An antibody Fv against the arsenite metallochaperone ArsD

The Fv covers a largely helical patch on ArsD, the arsenite efflux transporter metallochaperone from Bacillaceae, along with a few neighbouring loop residues. The surface mixes small and aliphatic residues with polar and acidic ones. Every structure and outcome here comes from computed predictions of the interface, not from measurement.

The target, possibly one domain of the protein: MPKIEIFDPALCCSTGVCGPDVDPELTRFAKLHVELQRAGVDASRYNLSQEPGPFVENPEVGAIINEDLSLLPLTAIDGKVVKKGAYPTEAELMDWLQLDEGALRPKQPKNAINLL

The starting Fv: VH: EVQLVESGAEVKKPGASVKVSCKASGYTFTNKILHWVRQAPGQRLEWMGWIVPHDGSTKYSQKFQDRVTITRDTSASTAYMELSSLRSEDTAIYYCARAELLESSSSGKYSMFALVYWGQGTLVTVSS VL: QSALTQPASVSGSPGQSITISCTGTSSDIGRTNYVSWFQQHPGKAPKLMLYDVSYRASGVSSRFSGSKSGNTASLTISGLQAEDEADYYCSSSTGPLAPVFGGGTKLTVL

A model of the two together, with the target as the first chain:
Amino acid sequence: MPKIEIFDPALCCSTGVCGPDVDPELTRFAKLHVELQRAGVDASRYNLSQEPGPFVENPEVGAIINEDLSLLPLTAIDGKVVKKGAYPTEAELMDWLQLDEGALRPKQPKNAINLL
Amino acid sequence: EVQLVESGAEVKKPGASVKVSCKASGYTFTNKILHWVRQAPGQRLEWMGWIVPHDGSTKYSQKFQDRVTITRDTSASTAYMELSSLRSEDTAIYYCARAELLESSSSGKYSMFALVYWGQGTLVTVSS
Amino acid sequence: QSALTQPASVSGSPGQSITISCTGTSSDIGRTNYVSWFQQHPGKAPKLMLYDVSYRASGVSSRFSGSKSGNTASLTISGLQAEDEADYYCSSSTGPLAPVFGGGTKLTVL
């Protein structure tokens, strides 16, 4: 199974809820990242401000961010950058990682306890 | 040619605030991290914080986080450092500096972020 | 905080070699090669001389060399010249783009 690596910009946190505004894209991908791990995918996520090592150790990533930091986030499959400037969609992840349909979905039906 | 040009010297009273500007040219301002570093007379360099101009993200030194605010104006290619509640020990030269990833091998592997380009420094004097 | 220790001063005669030490801990200098050296002449901004322990920045004379052993990094200047008289600072970065500087060393050329 391929390794996926996400190279985050310099965020205060990965969920998008650290600041006064919630970032829906960060929230969306944070959930998807959890599902990747539950599916047994070798998935790592690095934050530039907290973990610069992985960014400089990958020559392709280093070259991209040295030219233009606004191209973060980056997605790499087995060390090769496949997406720049946005987080992966579920469809992209299933394609790149050759996952079965539904592999990234929660298995439980919606629970009545969660009603507002 | 990359240049960082800072605002002129300032004289302030204790308790005031100061805002130092750093105008960048010779590169795309939003693409590179800018740092603020100060140096009091006869003392070491002290890192104060950085900003990612693209999205305005900042990180502050624990020493300064309650008093420093770093901002930018992307349309003016300018970063700002504001230090509040000034004291006499805040008398220092304040530098902006641009971080750069430097290559450490012929394979194109990068090694570290380094402060390659510096502003000329802004003297801030705090006196009663 | 102030994890990097340098001697306050060193001196040498023209043509000699001198070495400036920078001592940190196993958490910084002992853990990574993210070590830089800066030269600062009076009234001037710092100038990057070395990075990644031993790599010279663009335009820096080969008289400047660097090394690391354990928790101590060293800057060596060979063939000492009058213009080498300046303050020298080491720095280390062990985390998120937040350099820590040494206390500085004044080099005097006699």
């Amino acid at each position: 199974m391929p390794k996926i690596e996400i190279f985050d910009p310099a965020l205060c946190c990965s969920t998008g809820v650290c600041g006064p505004d919630v970032d829906p894209e960060l929230t969306r991908f944070a959930k998807l990242h959890v599902e990747l791990q539950r599916a047994g995918v070798d998935a790592s996520r690095y934050n530039l401000s907290q973990e610069p090592g992985p960014f400089v150790e990958n020559p392709e990533v280093g070259a991209i961010i040295n030219e233009d930091l606004s191209l973060l986030p980056l997605t790499a499959i087995d060390g090769k950058v496949v997406k720049k400037g946005a987080y992966p969609t579920e469809a992209e992840l299933m394609d790149w990682l050759q996952l079965d349909e539904g592999a990234l979905r929660p298995k439980q039906p919606k629970n009545a306890i969660n009603l507002l | 040619e990359v240049q960082l040009v800072e605002s002129g010297a300032e004289v302030k009273k204790p308790g005031a605030s100061v805002k130092v500007s750093c105008k960048a040219s010779g590169y795309t301002f939003t693409n590179k991290i800018l740092h603020w570093v100060r140096q009091a007379p006869g003392q070491r360099l002290e890192w104060m914080g950085w900003i990612v101009p693209h999205d305005g993200s900042t990180k502050y030194s624990q020493k300064f986080q309650d008093r420093v605010t770093i901002t930018r104006d992307t349309s003016a290619s300018t970063a700002y450092m504001e230090l509040s509640s000034l004291r006499s020990e805040d008398t220092a030269i304040y530098y902006c500096a641009r971080a750069e990833l430097l290559e450490s091998s012929s394979s194109g592997k990068y090694s570290m972020f380094a402060l390659v380009y510096w502003g000329q420094g802004t003297l801030v004097t705090v006196s009663s | 905080q102030s994890a990097l220790t340098q001697p306050a001063s060193v001196s040498g005669s023209p043509g000699q070699s001198i070495t400036i030490s920078c001592t940190g801990t196993s958490s910084d200098i002992g853990r990574t090669n993210y070590v830089s050296w800066f030269q600062q002449h009076p009234g001037k901004a710092p100038k990057l001389m070395l990075y990644d322990v031993s790599y010279r920045a663009s335009g820096v004379s080969s008289r400047f060399s660097g090394s690391k052993s354990g928790n101590t990094a060293s800057l060596t200047i060979s063939g000492l010249q009058a213009e080498d008289e300046a303050d020298y600072y080491c720095s280390s970065s062990t985390g998120p783009l937040a350099p820590v500087f040494g206390g500085g060393t004044k080099l005097t050329v006699l």

Numbering is sequential along each chain, and binder residues are marked VH or VL. At the start, CDR-H1 lies along target Asn66 to Leu69, and CDR-H2 reaches target Ala10, Ser49 and Ser70. CDR-H3 covers target Leu48 and the helical surface from Val56 to Asn66, while CDR-L3 meets target Ser49 and Gln50. Each step is made on the parent, the best design so far.

Step 1. VH asparagine 31 to tyrosine, with VL tyrosine 34 to phenylalanine, gives a poorer predicted binder. In the parent, VH Asn31 of CDR-H1 hydrogen bonds to the backbone of target Glu67, rests on Asp68 and pairs backbone to backbone with Leu69. VL Tyr34 of CDR-L1 only grazes target Gly53 and Val56. A ring may fit badly where the small amide sits, but the variant cannot be placed reliably, so its contacts are unknown.

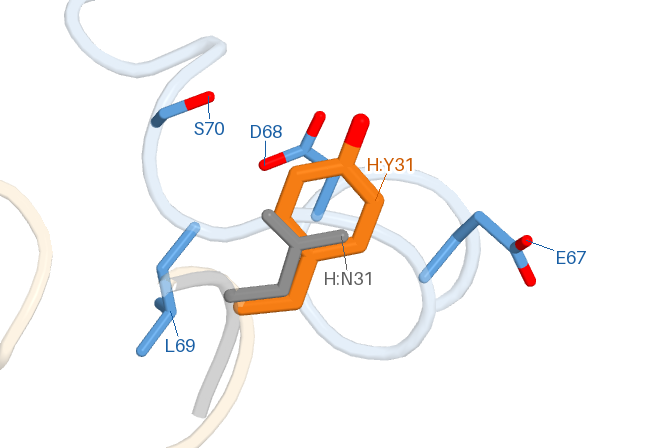
VH asparagine 31 to tyrosine on the parent's pose near target Glu67 to Ser70, with the old side chain gray, the new one orange and the target blue. In every panel, a dashed line is a polar contact in that particular model; a bond that most other predictions lack is treated as absent in the text.

Step 2. With VH asparagine 31 to aspartate and leucine 101 to tryptophan, computed binding goes down. VH Leu101 of CDR-H3 nestles among target Val56, Gly62, Ile65 and Asn66, and its backbone hydrogen bonds to that asparagine. No dependable pose emerges for the variant. The indole may be too large, and the new carboxylate may be repelled by target Glu67 and Asp68.

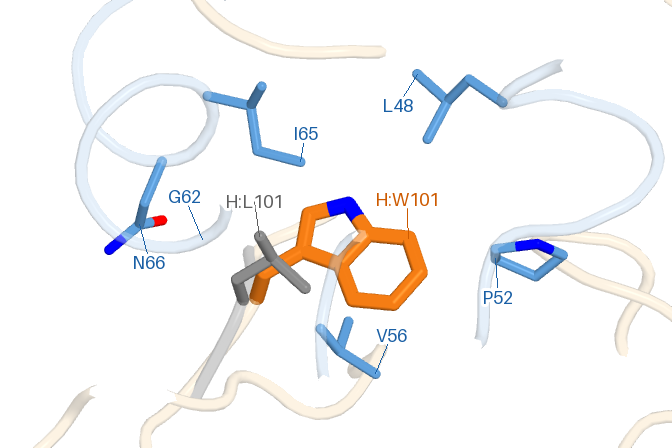
VH leucine 101 to tryptophan, overlaid on the parent among target Val56, Gly62, Ile65 and Asn66.

Step 3. This step combines VH glycine 108 to methionine and phenylalanine 113 to glycine with VL tyrosine 34 to aspartate and leucine 97 to serine. It scores below the parent. VH Phe113 normally lies against target Leu48, which VL Leu97 also brushes, while VH Gly108 skims target Pro59. The new binding mode is uncertain, but stripping the nonpolar cover from target Leu48 is a plausible cost.

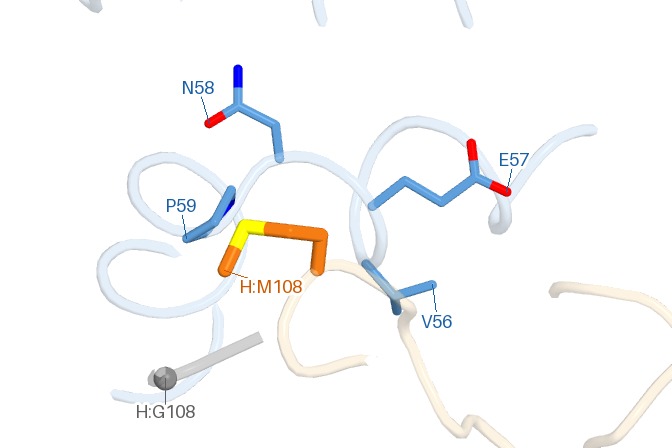
VH glycine 108 to methionine on the parent's pose, beside target Val56 to Pro59.

Step 4. Changing VH tyrosine 110 to arginine and VL leucine 97 to phenylalanine is predicted to weaken binding. VH Tyr110 of CDR-H3 lies across target Val56, Gly62 and Ala63, a nonpolar patch that offers arginine no countercharge. That mismatch may matter, though the variant has no trustworthy pose and the bulkier CDR-L3 residue could also contribute.

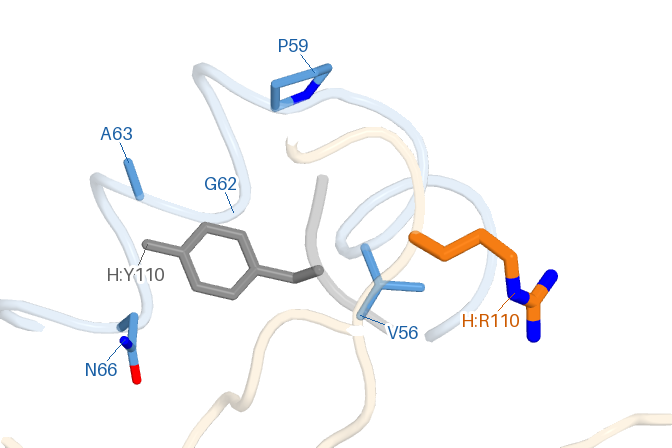
VH tyrosine 110 to arginine, overlaid on the parent near target Val56, Gly62 and Ala63.

Step 5. VH asparagine 31 to aspartate, serine 111 to tyrosine and phenylalanine 113 to tyrosine come with VL proline 96 to threonine, and computed binding falls. In the parent, VH Ser111 just reaches target Val56, and VL Pro96 sits on target Ser49 and Gln50. The new contacts are unresolved. Possible liabilities are an acid again facing target Asp68 and a hydroxyl added near target Leu48.

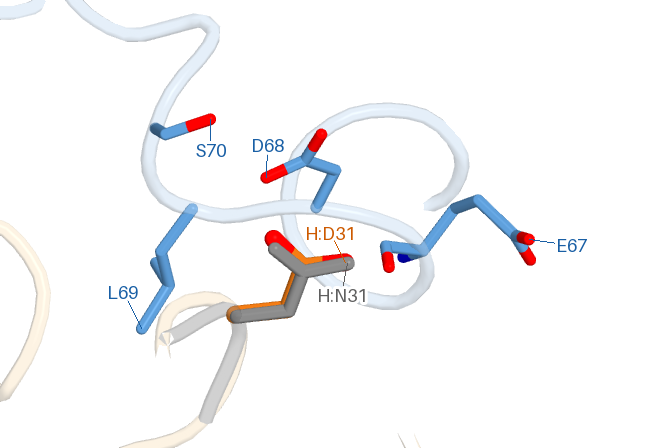
VH asparagine 31 to aspartate on the parent's pose, facing target Glu67 to Ser70.

Step 6. VH asparagine 31 to phenylalanine and glycine 108 to tryptophan make a poorer predicted binder. Phenylalanine cannot reproduce the side-chain hydrogen bond to target Glu67, and replacing the glycine near target Pro59 may restrict the shapes open to CDR-H3. Both are inferences, since the variant's placement is unreliable.

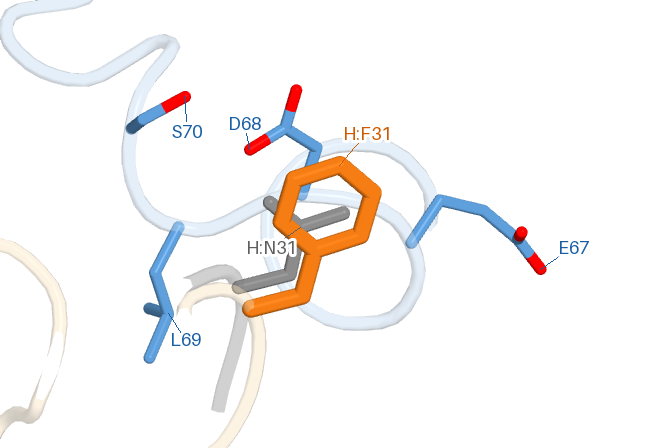
VH asparagine 31 to phenylalanine, with target Glu67 to Ser70.

Step 7. The pair VH serine 111 to lysine and VL tyrosine 34 to serine scores below the parent. Both original residues only brush target Val56, with the tyrosine also near Gly53, yet the variant finds no convincing pose. Such light contacts do not explain the result.

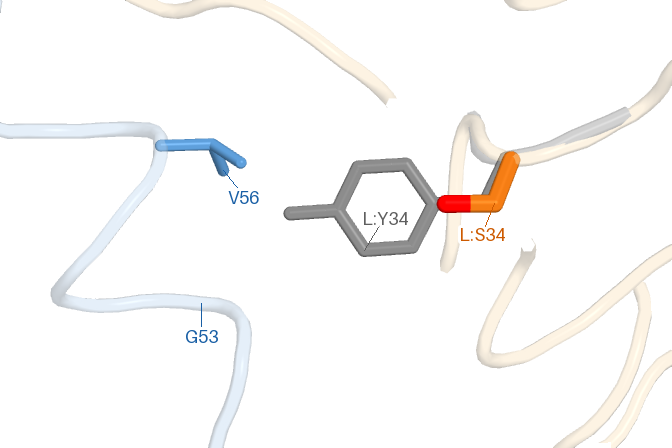
VL tyrosine 34 to serine, overlaid on the parent near target Gly53 and Val56.

Step 8. In VH, lysine 32 to proline, isoleucine 33 to lysine, glycine 108 to glutamate and tyrosine 110 to phenylalanine together are predicted to weaken binding. The parent's VH Lys32 hydrogen bonds to the backbone of target Asn66, and VH Ile33 leans on target Leu69. Proline cannot donate that bond, and lysine would put a charge against the leucine. CDR-H1 may therefore be the trouble, although the complex is too uncertain to show it.

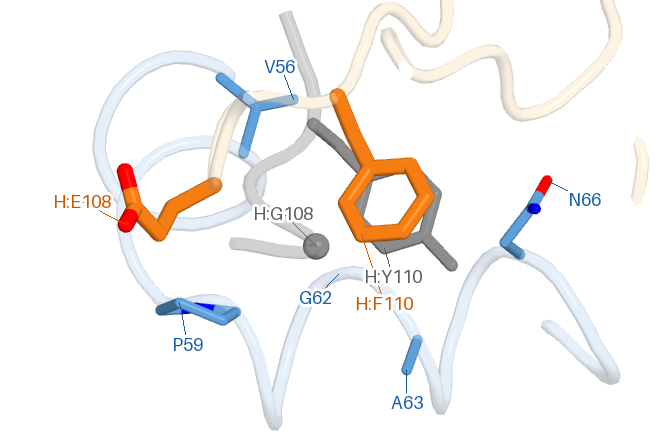
VH tyrosine 110 to phenylalanine and glycine 108 to glutamate on the parent's pose, near target Val56, Pro59, Gly62 and Ala63.

Step 9. With VH asparagine 31 to tyrosine, leucine 101 to serine and tyrosine 110 to leucine, plus VL proline 96 to isoleucine, computed binding drops. No clear pose results, but shrinking both CDR-H3 side chains probably leaves target Val56 and Gly62 poorly covered. The starting Fv is still the parent.

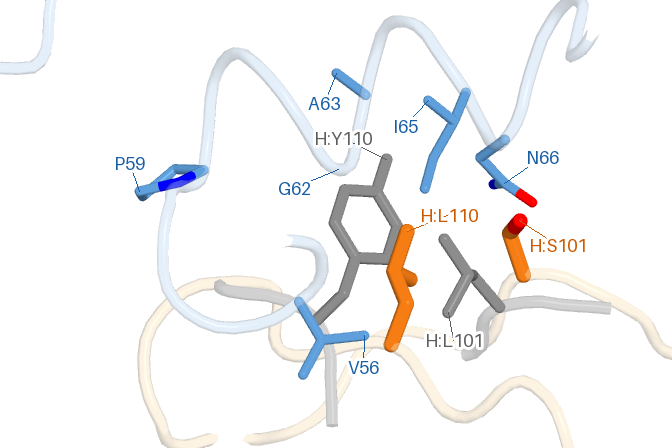
VH tyrosine 110 to leucine and leucine 101 to serine, overlaid on the parent near target Val56, Gly62, Ile65 and Asn66.

Step 10. In VH, asparagine 31 to lysine, isoleucine 33 to methionine, valine 52 to isoleucine and serine 57 to threonine give a far better predicted binder. VH Lys31 gives up the hydrogen bond to target Glu67 but keeps the backbone pairing with Leu69 and the contact with Asp68, whose charge it may complement. In CDR-H2, VH Ile52 packs against target Leu69, whereas the valine only grazes Ala10. VH Met33 touches that leucine more lightly than isoleucine does, and VH Thr57 loses the hydrogen bond to the backbone of target Ala10. Farther away, VH Met112 gains contact with target Pro52, and VL Leu97 with target Ser49. No single substitution can take the credit, and all four pass into the new parent.

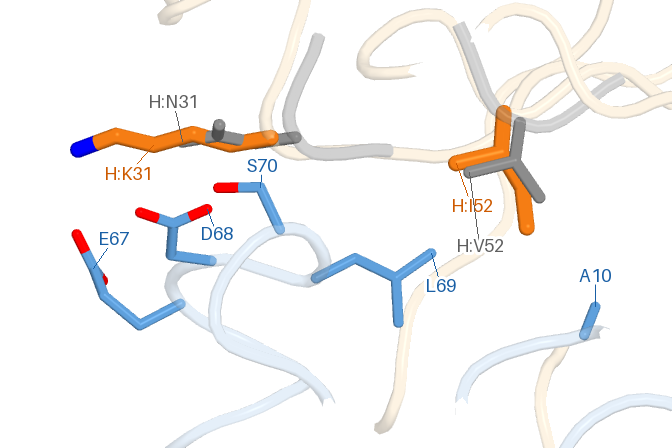
VH asparagine 31 to lysine and valine 52 to isoleucine, with target Ala10 and Glu67 to Ser70.

Step 11. VH lysine 31 to leucine with lysine 32 to arginine scores far below the parent. Leucine removes the positive charge beside target Asp68, and arginine, though still basic, may not reproduce the hydrogen bond to the backbone of target Asn66. The variant cannot be positioned with confidence, and either change could be responsible.

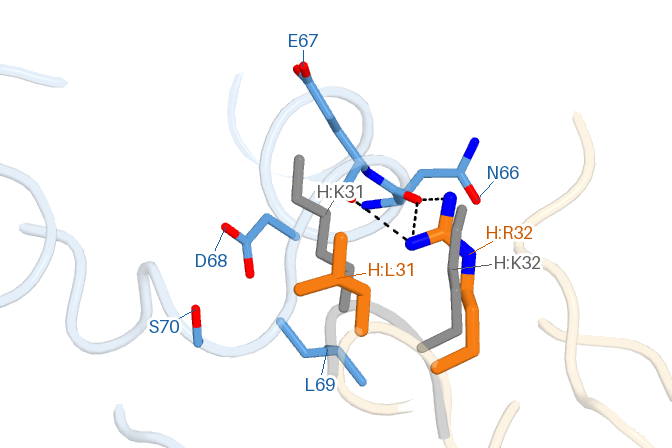
VH lysine 31 to leucine and lysine 32 to arginine, along target Asn66 to Ser70.

Step 12. After VH isoleucine 52 to leucine, histidine 54 to aspartate, threonine 57 to valine and leucine 101 to phenylalanine, computed binding goes down sharply. The Fv shifts on the target. VH Phe101 reaches target Leu48 and keeps Ile65 and Asn66, but loses Val56, Gly62 and the backbone hydrogen bond, suggesting that the ring does not fit the leucine's niche. VH Leu52 now only skims target Leu69 and Ala10, while VH Asp54 and Val57 make much the same contacts as their predecessors.

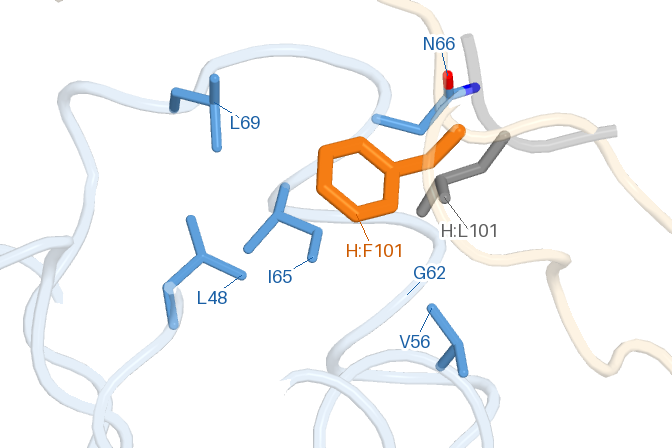
VH leucine 101 to phenylalanine among target Leu48, Val56, Gly62, Ile65 and Asn66.

Step 13. VH glutamate 100 to aspartate and alanine 114 to leucine, both in CDR-H3, are predicted to strengthen binding. Either acid makes only glancing contact with target Asn66, and neither residue at VH 114 steadily touches the target, so their contacts do not explain the gain. An effect on the loop's shape is possible. Both substitutions are carried forward.

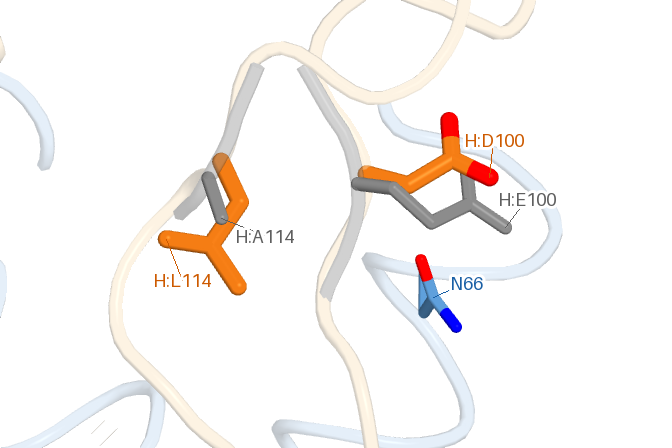
VH glutamate 100 to aspartate and alanine 114 to leucine, with target Asn66.

Step 14. VH serine 104 to asparagine and VL threonine 94 to alanine leave computed binding essentially unchanged. These positions, in CDR-H3 and CDR-L3, have no lasting contact with the target before or after, which fits a neutral result. Neither substitution is kept.

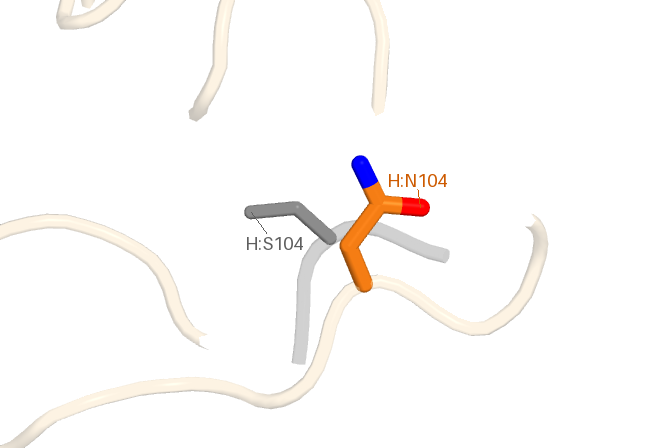
VH serine 104 to asparagine, with no target residue near enough to draw.

Step 15. With VH threonine 57 to phenylalanine and lysine 109 to histidine, the variant scores about level with the parent. VH Thr57 by now rests on target Ala10, and phenylalanine extends that contact to Leu11. VH Lys109 lies against target Glu57, whereas histidine only brushes it and Val56. A gain and a loss may cancel, or neither may matter much. The parent stays.

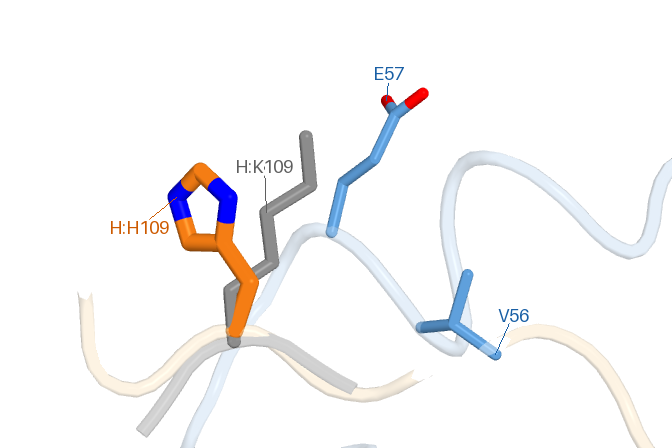
VH lysine 109 to histidine, beside target Val56 and Glu57.

Step 16. VH lysine 31 to glycine, histidine 54 to glutamine and serine 111 to glycine, with VL proline 96 to tyrosine, yield a poorer predicted binder. VH Gly31 keeps the backbone pairing with target Leu69 but has no side chain to lay on Asp68. VH Gln54 still meets target Ser70, VH Gly111 still grazes target Val56, and VL Tyr96 trades target Ser49 for Gln50. Elsewhere, VH Tyr110 loses a backbone hydrogen bond to target Val56 and VH Phe113 comes off target Leu48, so the cost may be spread across the interface.

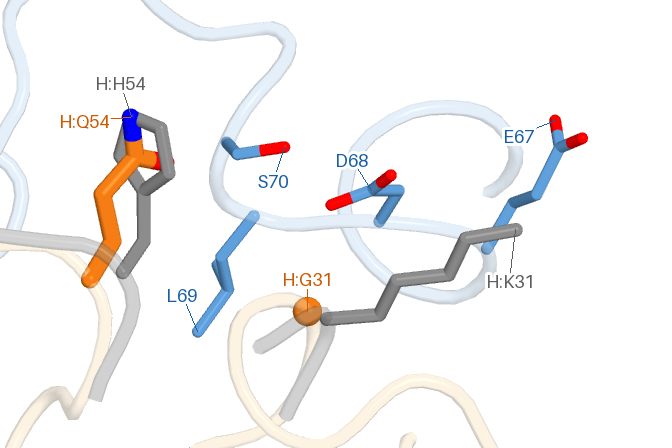
VH lysine 31 to glycine and histidine 54 to glutamine, with target Glu67 to Ser70.

The best design is the one from step 13, a far better predicted binder than the start, with a confidently modelled interface. It carries VH Lys31, Met33, Ile52, Thr57, Asp100 and Leu114, and its VL is unchanged.

Its sequence: VH: EVQLVESGAEVKKPGASVKVSCKASGYTFTKKMLHWVRQAPGQRLEWMGWIIPHDGTTKYSQKFQDRVTITRDTSASTAYMELSSLRSEDTAIYYCARADLLESSSSGKYSMFLLVYWGQGTLVTVSS VL: QSALTQPASVSGSPGQSITISCTGTSSDIGRTNYVSWFQQHPGKAPKLMLYDVSYRASGVSSRFSGSKSGNTASLTISGLQAEDEADYYCSSSTGPLAPVFGGGTKLTVL

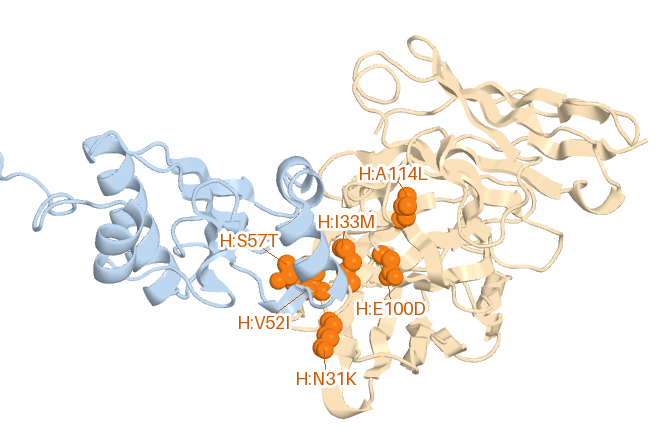
The final complex, with the target pale blue, the binder pale orange and the side chains that differ from the start as orange spheres.

The predictions favor a binder that covers this target's nonpolar surface with well-fitted side chains. VH Leu101 sits among target Val56, Gly62, Ile65 and Asn66, with VH Tyr110 spanning target Val56, Gly62 and Ala63. VH Met112 and Phe113, with VL Pro96 and Leu97, cover target Leu48, Ser49 and Pro52. At the acidic edge, the favored arrangement has VH Lys31 beside target Asp68, VH Lys32 bonded to the backbone of target Asn66, and VH Met33 in contact with target Leu69, in a design that also has isoleucine at VH 52. VH Asp100 and Leu114 help as a pair, perhaps indirectly, and VH 57 appears to tolerate either threonine or phenylalanine.

The predictions argue against acidic, bulky nonpolar or glycine residues at VH 31, against aromatic rings or serine at VH 101, and against replacing VH Lys32, Tyr110 or Phe113, or VL Pro96. Because every substitution comes with others, these preferences are inferred from combinations.